The target was a polymer-forming cytoskeletal protein from Alphaproteobacteria, possibly a single domain of it.

Target sequence: MKPVSHTNRLNVGKNVKLKGGVITCDILSVEGKIEASLPSASEIEIGSGGYFKGKAKVTNADISGDFEGELQVKDVLTIRKGGVVSGTVRYGKIVIESGGKISGDMQSFDSMESGR

Starting antibody Fv, numbered sequentially along each chain: VH: QVQLTESGPGLVAPSQSLSITCTVSGFSLTSYRVHWVRQPPGKGLEWLVVIWGDGTTDYNSALKSRLSISKDNSKSQVFLKMNSLQTDDTAMYYCARGREMDYWGQGTTLTVSS VL: DIELTQSPATLSVTPGDSVSLSCRASQSVKNGVHWYQQKSHESPRLLIKYASTLQSGIPSRFSGSGSGTDFTLSINSVETEDFGMYFCQQDFSFEDTFGGGTKLEIK

The predicted pose of the binder on its target:
Amino acid sequence: MKPVSHTNRLNVGKNVKLKGGVITCDILSVEGKIEASLPSASEIEIGSGGYFKGKAKVTNADISGDFEGELQVKDVLTIRKGGVVSGTVRYGKIVIESGGKISGDMQSFDSMESGR
Amino acid sequence: QVQLTESGPGLVAPSQSLSITCTVSGFSLTSYRVHWVRQPPGKGLEWLVVIWGDGTTDYNSALKSRLSISKDNSKSQVFLKMNSLQTDDTAMYYCARGREMDYWGQGTTLTVSS
Amino acid sequence: DIELTQSPATLSVTPGDSVSLSCRASQSVKNGVHWYQQKSHESPRLLIKYASTLQSGIPSRFSGSGSGTDFTLSINSVETEDFGMYFCQQDFSFEDTFGGGTKLEIK
């Protein structure tokens, strides 16, 4: 018997450039440069040197490179050292590591602190 | 004390529109999302739509063309509209608070019949 | 969207029995599953949140387990007030979904 793991993963390699289109996958990992729409995914990972421009609607995001555009993160947006997120950003929870940056129109979906 | 209360028309003819209101107390609509969930008689729960604290909305994709949600934060009210009603839209309609839906209203019955 | 499949559809038991209810997701939802009880003519009541955390005020005979795609609600020594419908719900994706429910009924 062998375990079966089902995860639709798209990896955009370091020297790859993609422009246009709609991406359907569970995990998008970006080391290259992509301009696209990701209307629904479990995760987006942008590696150091990676670049995503467009719209992304994901449950979790892990950003070490650059994101530009519209980003909705239902649960946790993590911006690592060197990561830059700009544009319109909505999140459940945000974690910004030292050296990470976010700018533009940003707000949590709900006020996690108001129920205290 | 957290409370949600639904109010609606009760009986509506086919092809008309539903408007129902969820009135909340004990929490701020900017702090918590509110969901609408319906339950046809003798059947399970069907999630319809959410409005988040910041005003963002997400819809059940099968019903999105017929649904609209809005709110008035200052009046503590959330509004659901559903167009082109059919008899299979007959159900109990609930509003519920939060990510894990820890508080529910008592529900309001909608009957779609001529 | 993410489908949740609950099994069995109906579970007939005698008070005092211990039971387990299954909820399976079509893809991983990590721990983003909540369980609700609905008694006849009542609104749903939250029992378990985030797969395994017991909601305040819920008796300790209820417990939840699982992660990823497979989730279980357990009731240790069913009491007469426990009969009714049980629903799982996921909130991992932007579009929330409920399972079809399990009816717990007296034999």

All structures and outcomes described here were computed, and none was measured experimentally.

Round 1 combined VH Y32R and VH D54N. In CDR-H1, Y32 had only grazed target D110. In CDR-H2, D54 had formed a salt bridge with target R90, rested against target F109 and hydrogen-bonded to it backbone to backbone. Judged against the starting design, the variant's predicted hold on the target was firmer, and both substitutions were kept. R32 lay against target M112 and bonded to its backbone, while N54 retained the F109 contacts and exchanged the salt bridge for packing and a hydrogen bond with target Q107. VH T30 also gained a backbone hydrogen bond to target S111. Closer engagement of this stretch probably helped, although neither substitution could be credited separately.

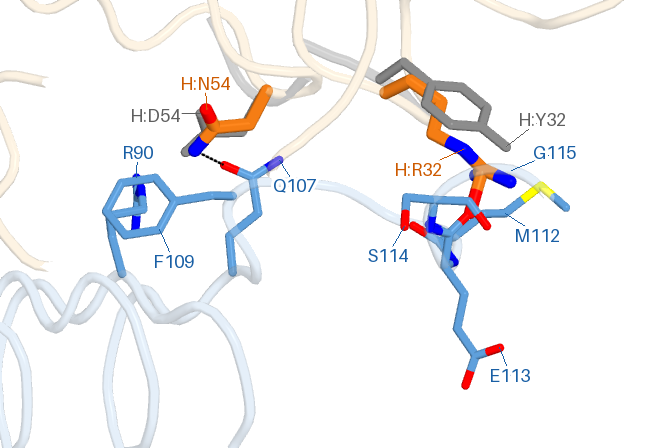
VH Y32R and D54N near target R90, Q107, F109 and M112, with old side chains in gray, new ones in orange and target residues in blue. Here and below, any dashes link polar atoms that lie close in one sampled model; a bond that most other predictions lack is treated as absent in the text.

Round 2 tested VL S93G in CDR-L3, where the serine's backbone had hydrogen-bonded to target K74. Predicted binding was severely impaired, and the substitution was dropped. The bond to K74 survived, though VH R32 lost its packing against target M112. The local contacts did not explain so large a loss; glycine may have made the loop too flexible.

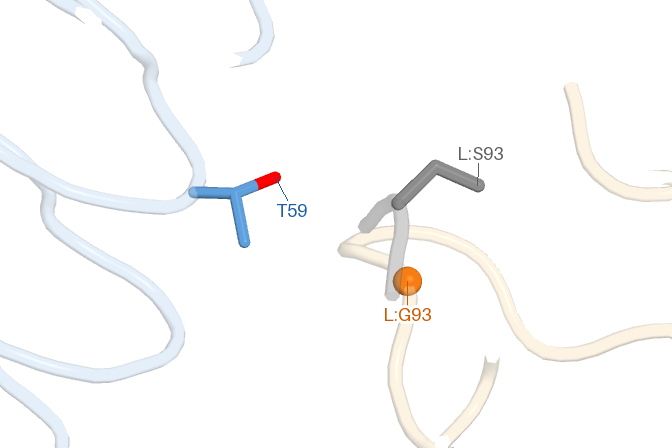
VL S93G beside target T59.

Round 3 paired VH G53A with VH N54D. The backbone of G53 had bonded to target F109 and D110, and N54 had engaged target Q107 and F109. Introduced into the best design so far, the pair produced a large loss in predicted binding and was discarded. No reliable pose emerged. A methyl group in this closely fitted turn, the restored charge, or both could have been responsible.

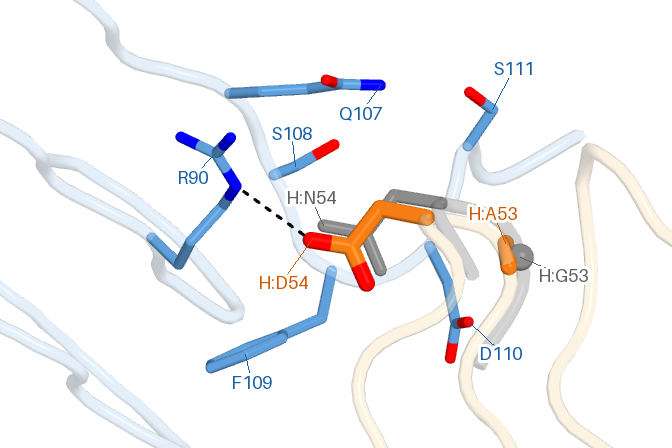
VH G53A and N54D with target R90, Q107, F109 and D110.

Round 4 introduced VH N54M and VL F92H. N54 had hydrogen-bonded to and lain against target Q107 and F109, while F92, in CDR-L3, had rested on target S42 and T59 and bonded to T59 through its backbone. The predicted effect on binding was favorable, and both were carried forward. M54 spread across target R90, Q107 and F109, keeping the backbone bond to F109. H92 preserved the T59 contacts and hydrogen-bonded to S42. The contacts of VH T30 with target S111 and VH T56 with F109 disappeared, as did a close approach between the positive VL R24 and target K2. Methionine plausibly suited the nonpolar portions of its neighbors, and histidine the hydroxyl-bearing patch, but their contributions were not separated.

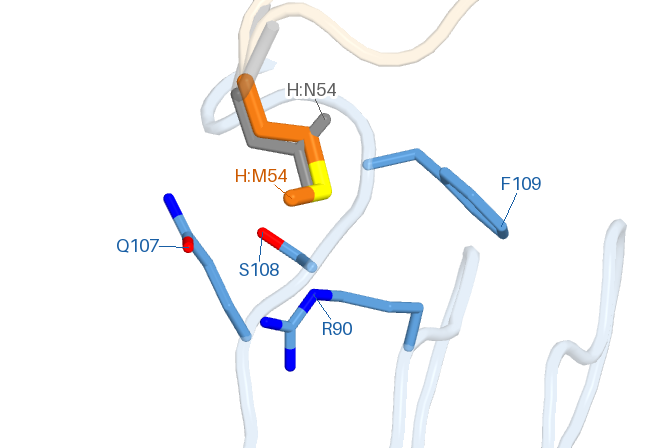
VH N54M among target R90, Q107, S108 and F109.

Round 5 combined VH G53P with VL D96G. G53 had supplied backbone bonds to target F109 and D110, and D96, in CDR-L3, a salt bridge to target K74. Relative to the best design so far, the modelled hold was much looser, and neither was kept. The variant could not be placed with confidence. Proline restricts backbone angles and lacks an amide hydrogen, so it may have disrupted the turn, though the second substitution left the cause uncertain.

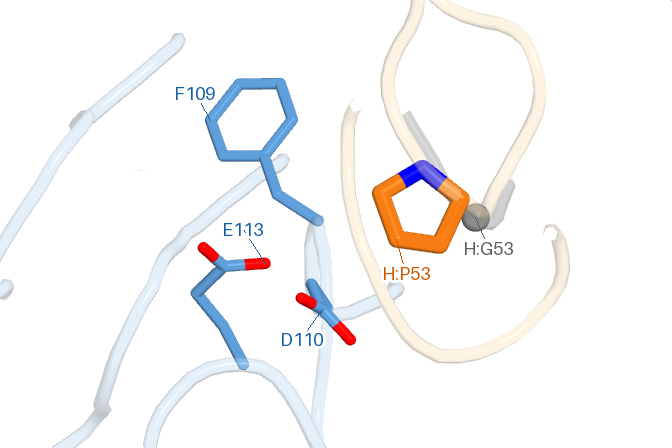
VH G53P near target F109, D110 and E113.

Round 6 tested VH S31K with VL Q55E. S31 had formed backbone-to-backbone bonds with target S111 and M112 and leaned on M112, whereas Q55, in CDR-L2, had made no lasting target contact. Predicted binding was improved, and both substitutions joined the best design so far. K31 made the same contacts as serine, and E55 likewise stayed clear of the target, so the contacts offered no explanation for the gain.

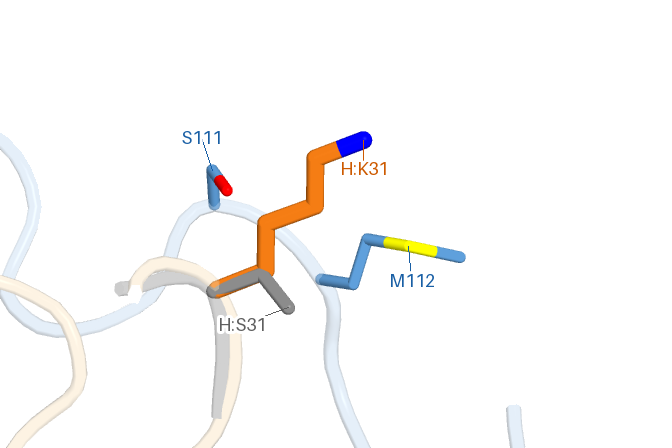
VH S31K alongside target S111 and M112.

Round 7 returned two positions to their starting residues through VH K31S and VH M54D. K31 had followed target S111 and M112, and M54 had covered target R90, Q107 and F109. Together the reversions produced a large loss in computed binding and were rejected. D54 regained the R90 salt bridge but left Q107, and S31 kept only its backbone bond to M112. VH T30 and T56 recovered contacts with S111 and F109, respectively. The salt bridge apparently could not compensate for lost packing, though either reversion might have dominated.

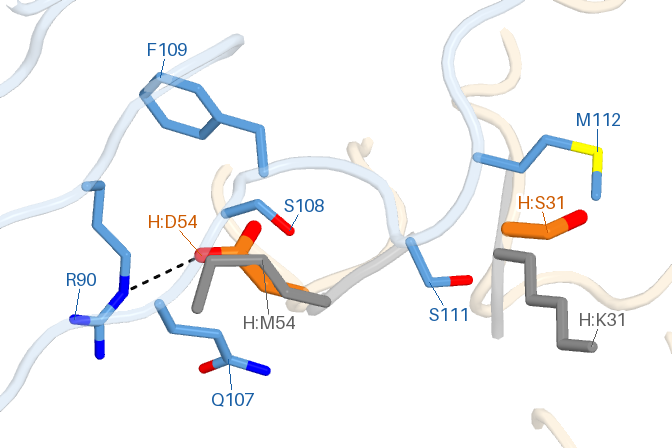
VH K31S and M54D with target R90, Q107, F109, S111 and M112.

Round 8 examined VH E100D in CDR-H3, where the glutamate had lain against target S114 and bonded to the backbone of target G115. The predicted effect on binding was neutral, and E100 was retained. The shorter aspartate only brushed S114, suggesting that these contacts near the end of the target chain contributed little.

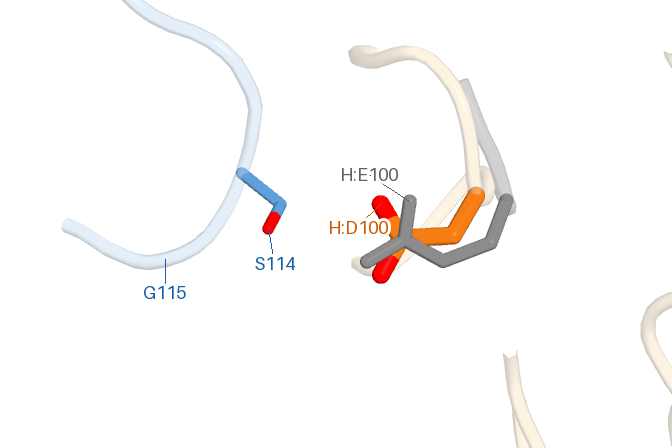
VH E100D beside target S114 and G115.

Round 9 tested VH R33N in CDR-H1. The arginine had engaged target D110 through a salt bridge, packing and a backbone hydrogen bond, but had also sat near the positive target K74. Compared with the best design so far, the variant's predicted hold was firmer, and the substitution was adopted. N33 kept the packing and backbone bond and replaced the salt bridge with a side-chain hydrogen bond to D110. VH R99 now lay against K74 and bonded to its backbone, despite their like charges. A smaller, neutral residue probably eased crowding and repulsion around K74 while still satisfying D110.

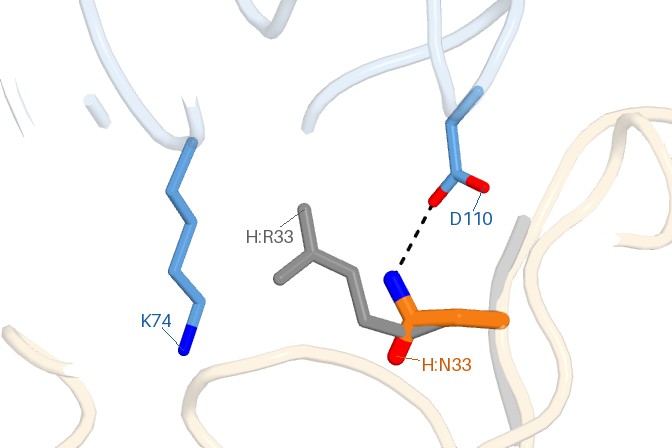
VH R33N with target K74 and D110.

Round 10 paired VH W52Y with VH G53A in CDR-H2. W52 had rested against target K74 and F109, and the G53 backbone had bonded to target F109 and D110. Predicted binding was impaired, and the pair was set aside. Y52 touched only F109, while A53 kept the backbone bonds and pressed against D110, so alanine could be accommodated in this pose. VH K31 lost its bond to target S111, VH R99 lost its bond to K74, and VH E100 approached the similarly charged target E113. The smaller aromatic ring or a slight displacement by alanine may have loosened the fit.

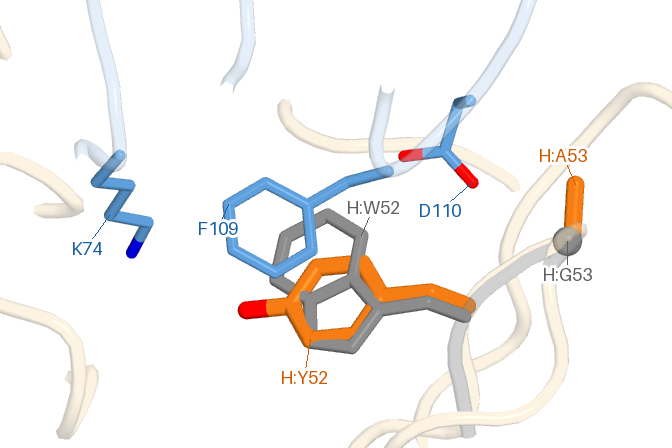
VH W52Y and G53A with target K74, F109 and D110.

Round 11 combined VH W52Y with VL S93G. Both original residues had contacted target K74, S93 through its backbone and W52 through packing that extended to target F109. In the best design so far, these substitutions produced a loss in predicted binding and were not retained. G93 kept its bond, but Y52 again missed K74, and VL F94 came away from F109. Target E113 gained a hydrogen bond from VH N33 but also lay near the negative VH E100. Tryptophan's broader ring probably spanned K74 and F109 better, although W52Y was never tested alone.

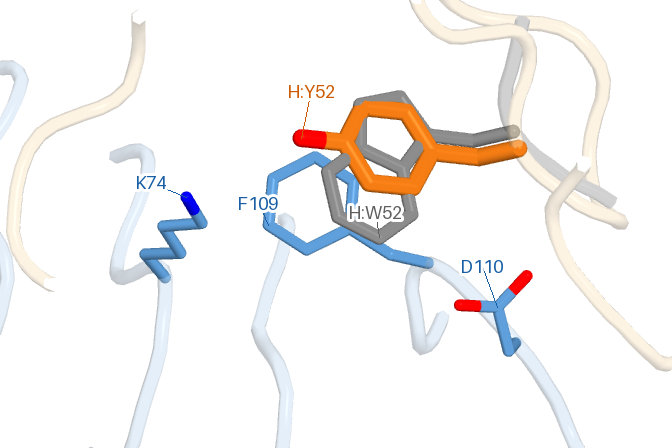
VH W52Y near target K74, F109 and D110.

Round 12 introduced VH K31L and VH R32G. K31 had made backbone bonds with target S111 and M112, and R32 had lain against M112 and hydrogen-bonded to target S114. The predicted effect was strongly detrimental, and both were discarded. No dependable binding pose was found. Removing the arginine side chain may have left M112 uncovered and CDR-H1 more mobile, though leucine could also have contributed.

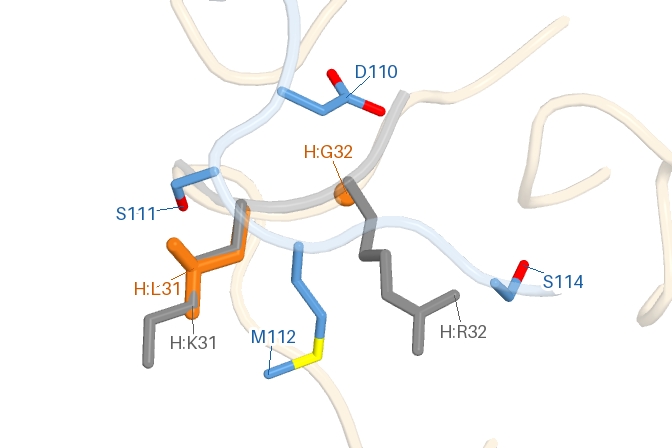
VH K31L and R32G, superposed on the earlier design's pose, with target D110, S111, M112 and S114.

Round 13 paired VH R32G with VH N33Y. R32 had engaged target M112 and S114, and N33 had fitted against and hydrogen-bonded to target D110. Judged against the best design so far, the expected hold was far looser, and the variant was dropped. Its placement was again uncertain. The shared R32G was a plausible cause, but a bulky tyrosine might also have crowded D110.

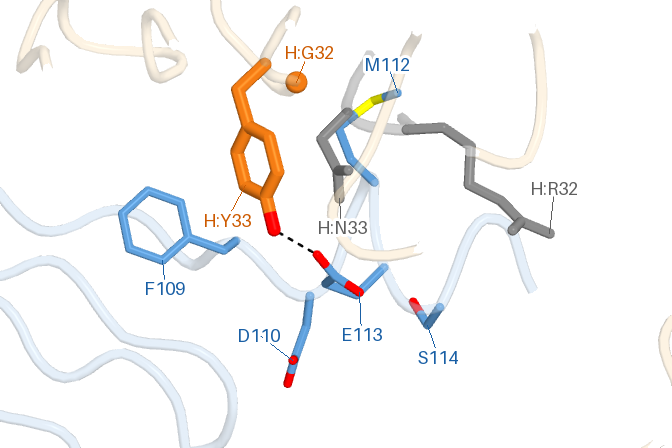
VH R32G and N33Y with target D110, M112 and S114.

Round 14 tested VL D91G and VL D96T in CDR-L3. Both aspartates had contacted target K74, D91 through its backbone and D96 through a salt bridge. Predicted binding was essentially preserved, and the best design so far stayed unchanged. G91 maintained the backbone bond, while T96 made no persistent target contact. VH R99 lost its salt bridge to target D75 but also moved away from the positive target K74 and R116, and VH R32 bonded to the backbone of target E113. The lost salt bridges were apparently either minor or offset by these changes.

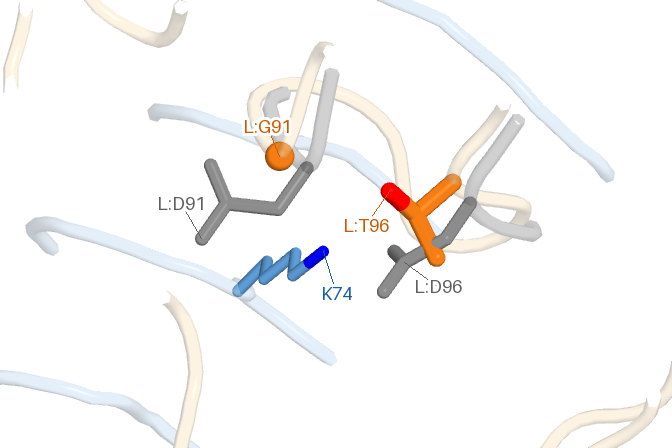
VL D91G and D96T around target K74.

Round 15 examined VH R99N in CDR-H3. The arginine had formed a salt bridge with target D75, lain against target K74 and bonded to its backbone, while sitting near the positive charges of K74 and target R116. The substitution produced a large loss in predicted binding and was rejected. No trustworthy pose was obtained. Since round 14 had tolerated loss of the D75 salt bridge, arginine's reach to K74 may have mattered more than that charge pair alone.

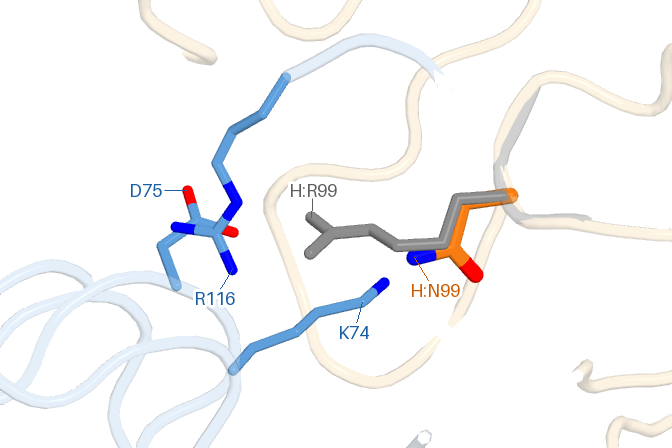
VH R99N, superposed on the earlier design's pose, with target K74, D75 and R116.

The best design overall came from round 9 and carried VH S31K, Y32R, R33N and D54M with VL Q55E and F92H. Its interface was modelled with confidence, and its predicted binding was far better than that of the starting design.

Final sequence: VH: QVQLTESGPGLVAPSQSLSITCTVSGFSLTKRNVHWVRQPPGKGLEWLVVIWGMGTTDYNSALKSRLSISKDNSKSQVFLKMNSLQTDDTAMYYCARGREMDYWGQGTTLTVSS VL: DIELTQSPATLSVTPGDSVSLSCRASQSVKNGVHWYQQKSHESPRLLIKYASTLESGIPSRFSGSGSGTDFTLSINSVETEDFGMYFCQQDHSFEDTFGGGTKLEIK

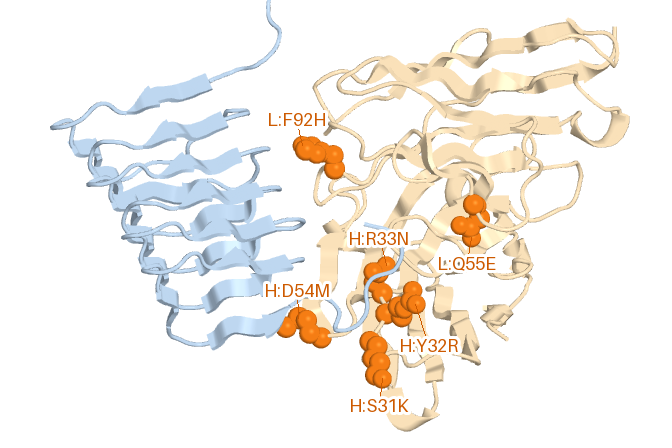
The final complex, with the target in pale blue, the binder in pale orange and side chains differing from the start as orange spheres.

Taken together, the predictions favored a binder that gripped two regions of the target: the F109 to M112 loop and the surface around K74. Along the loop, they favored backbone pairing from VH K31, G53 and M54, a long side chain at VH 32 over M112, and a small neutral hydrogen-bonding residue at VH 33 against D110. The best design placed methionine at VH 54 across target R90, Q107 and F109, with VH W52 and VL F94 each bridging F109 and K74. Around K74, the predictions favored arginine at VH 99 and serine at VL 93. Nearby, VL H92 offered a polar ring to target S42 and T59, while VH D58 and VL K30 formed untested salt bridges with target K57 and E43, respectively.

Shortening VH E100 or replacing VL D91 and D96 together made little predicted difference, and salt bridges alone were a poor guide. The predictions argued against asparagine at VH 99, arginine at VH 33 and glycine at VL 93. On evidence from combined substitutions only, they also disfavored glycine at VH 32, tyrosine at VH 52, alanine or proline at VH 53, and aspartate at VH 54.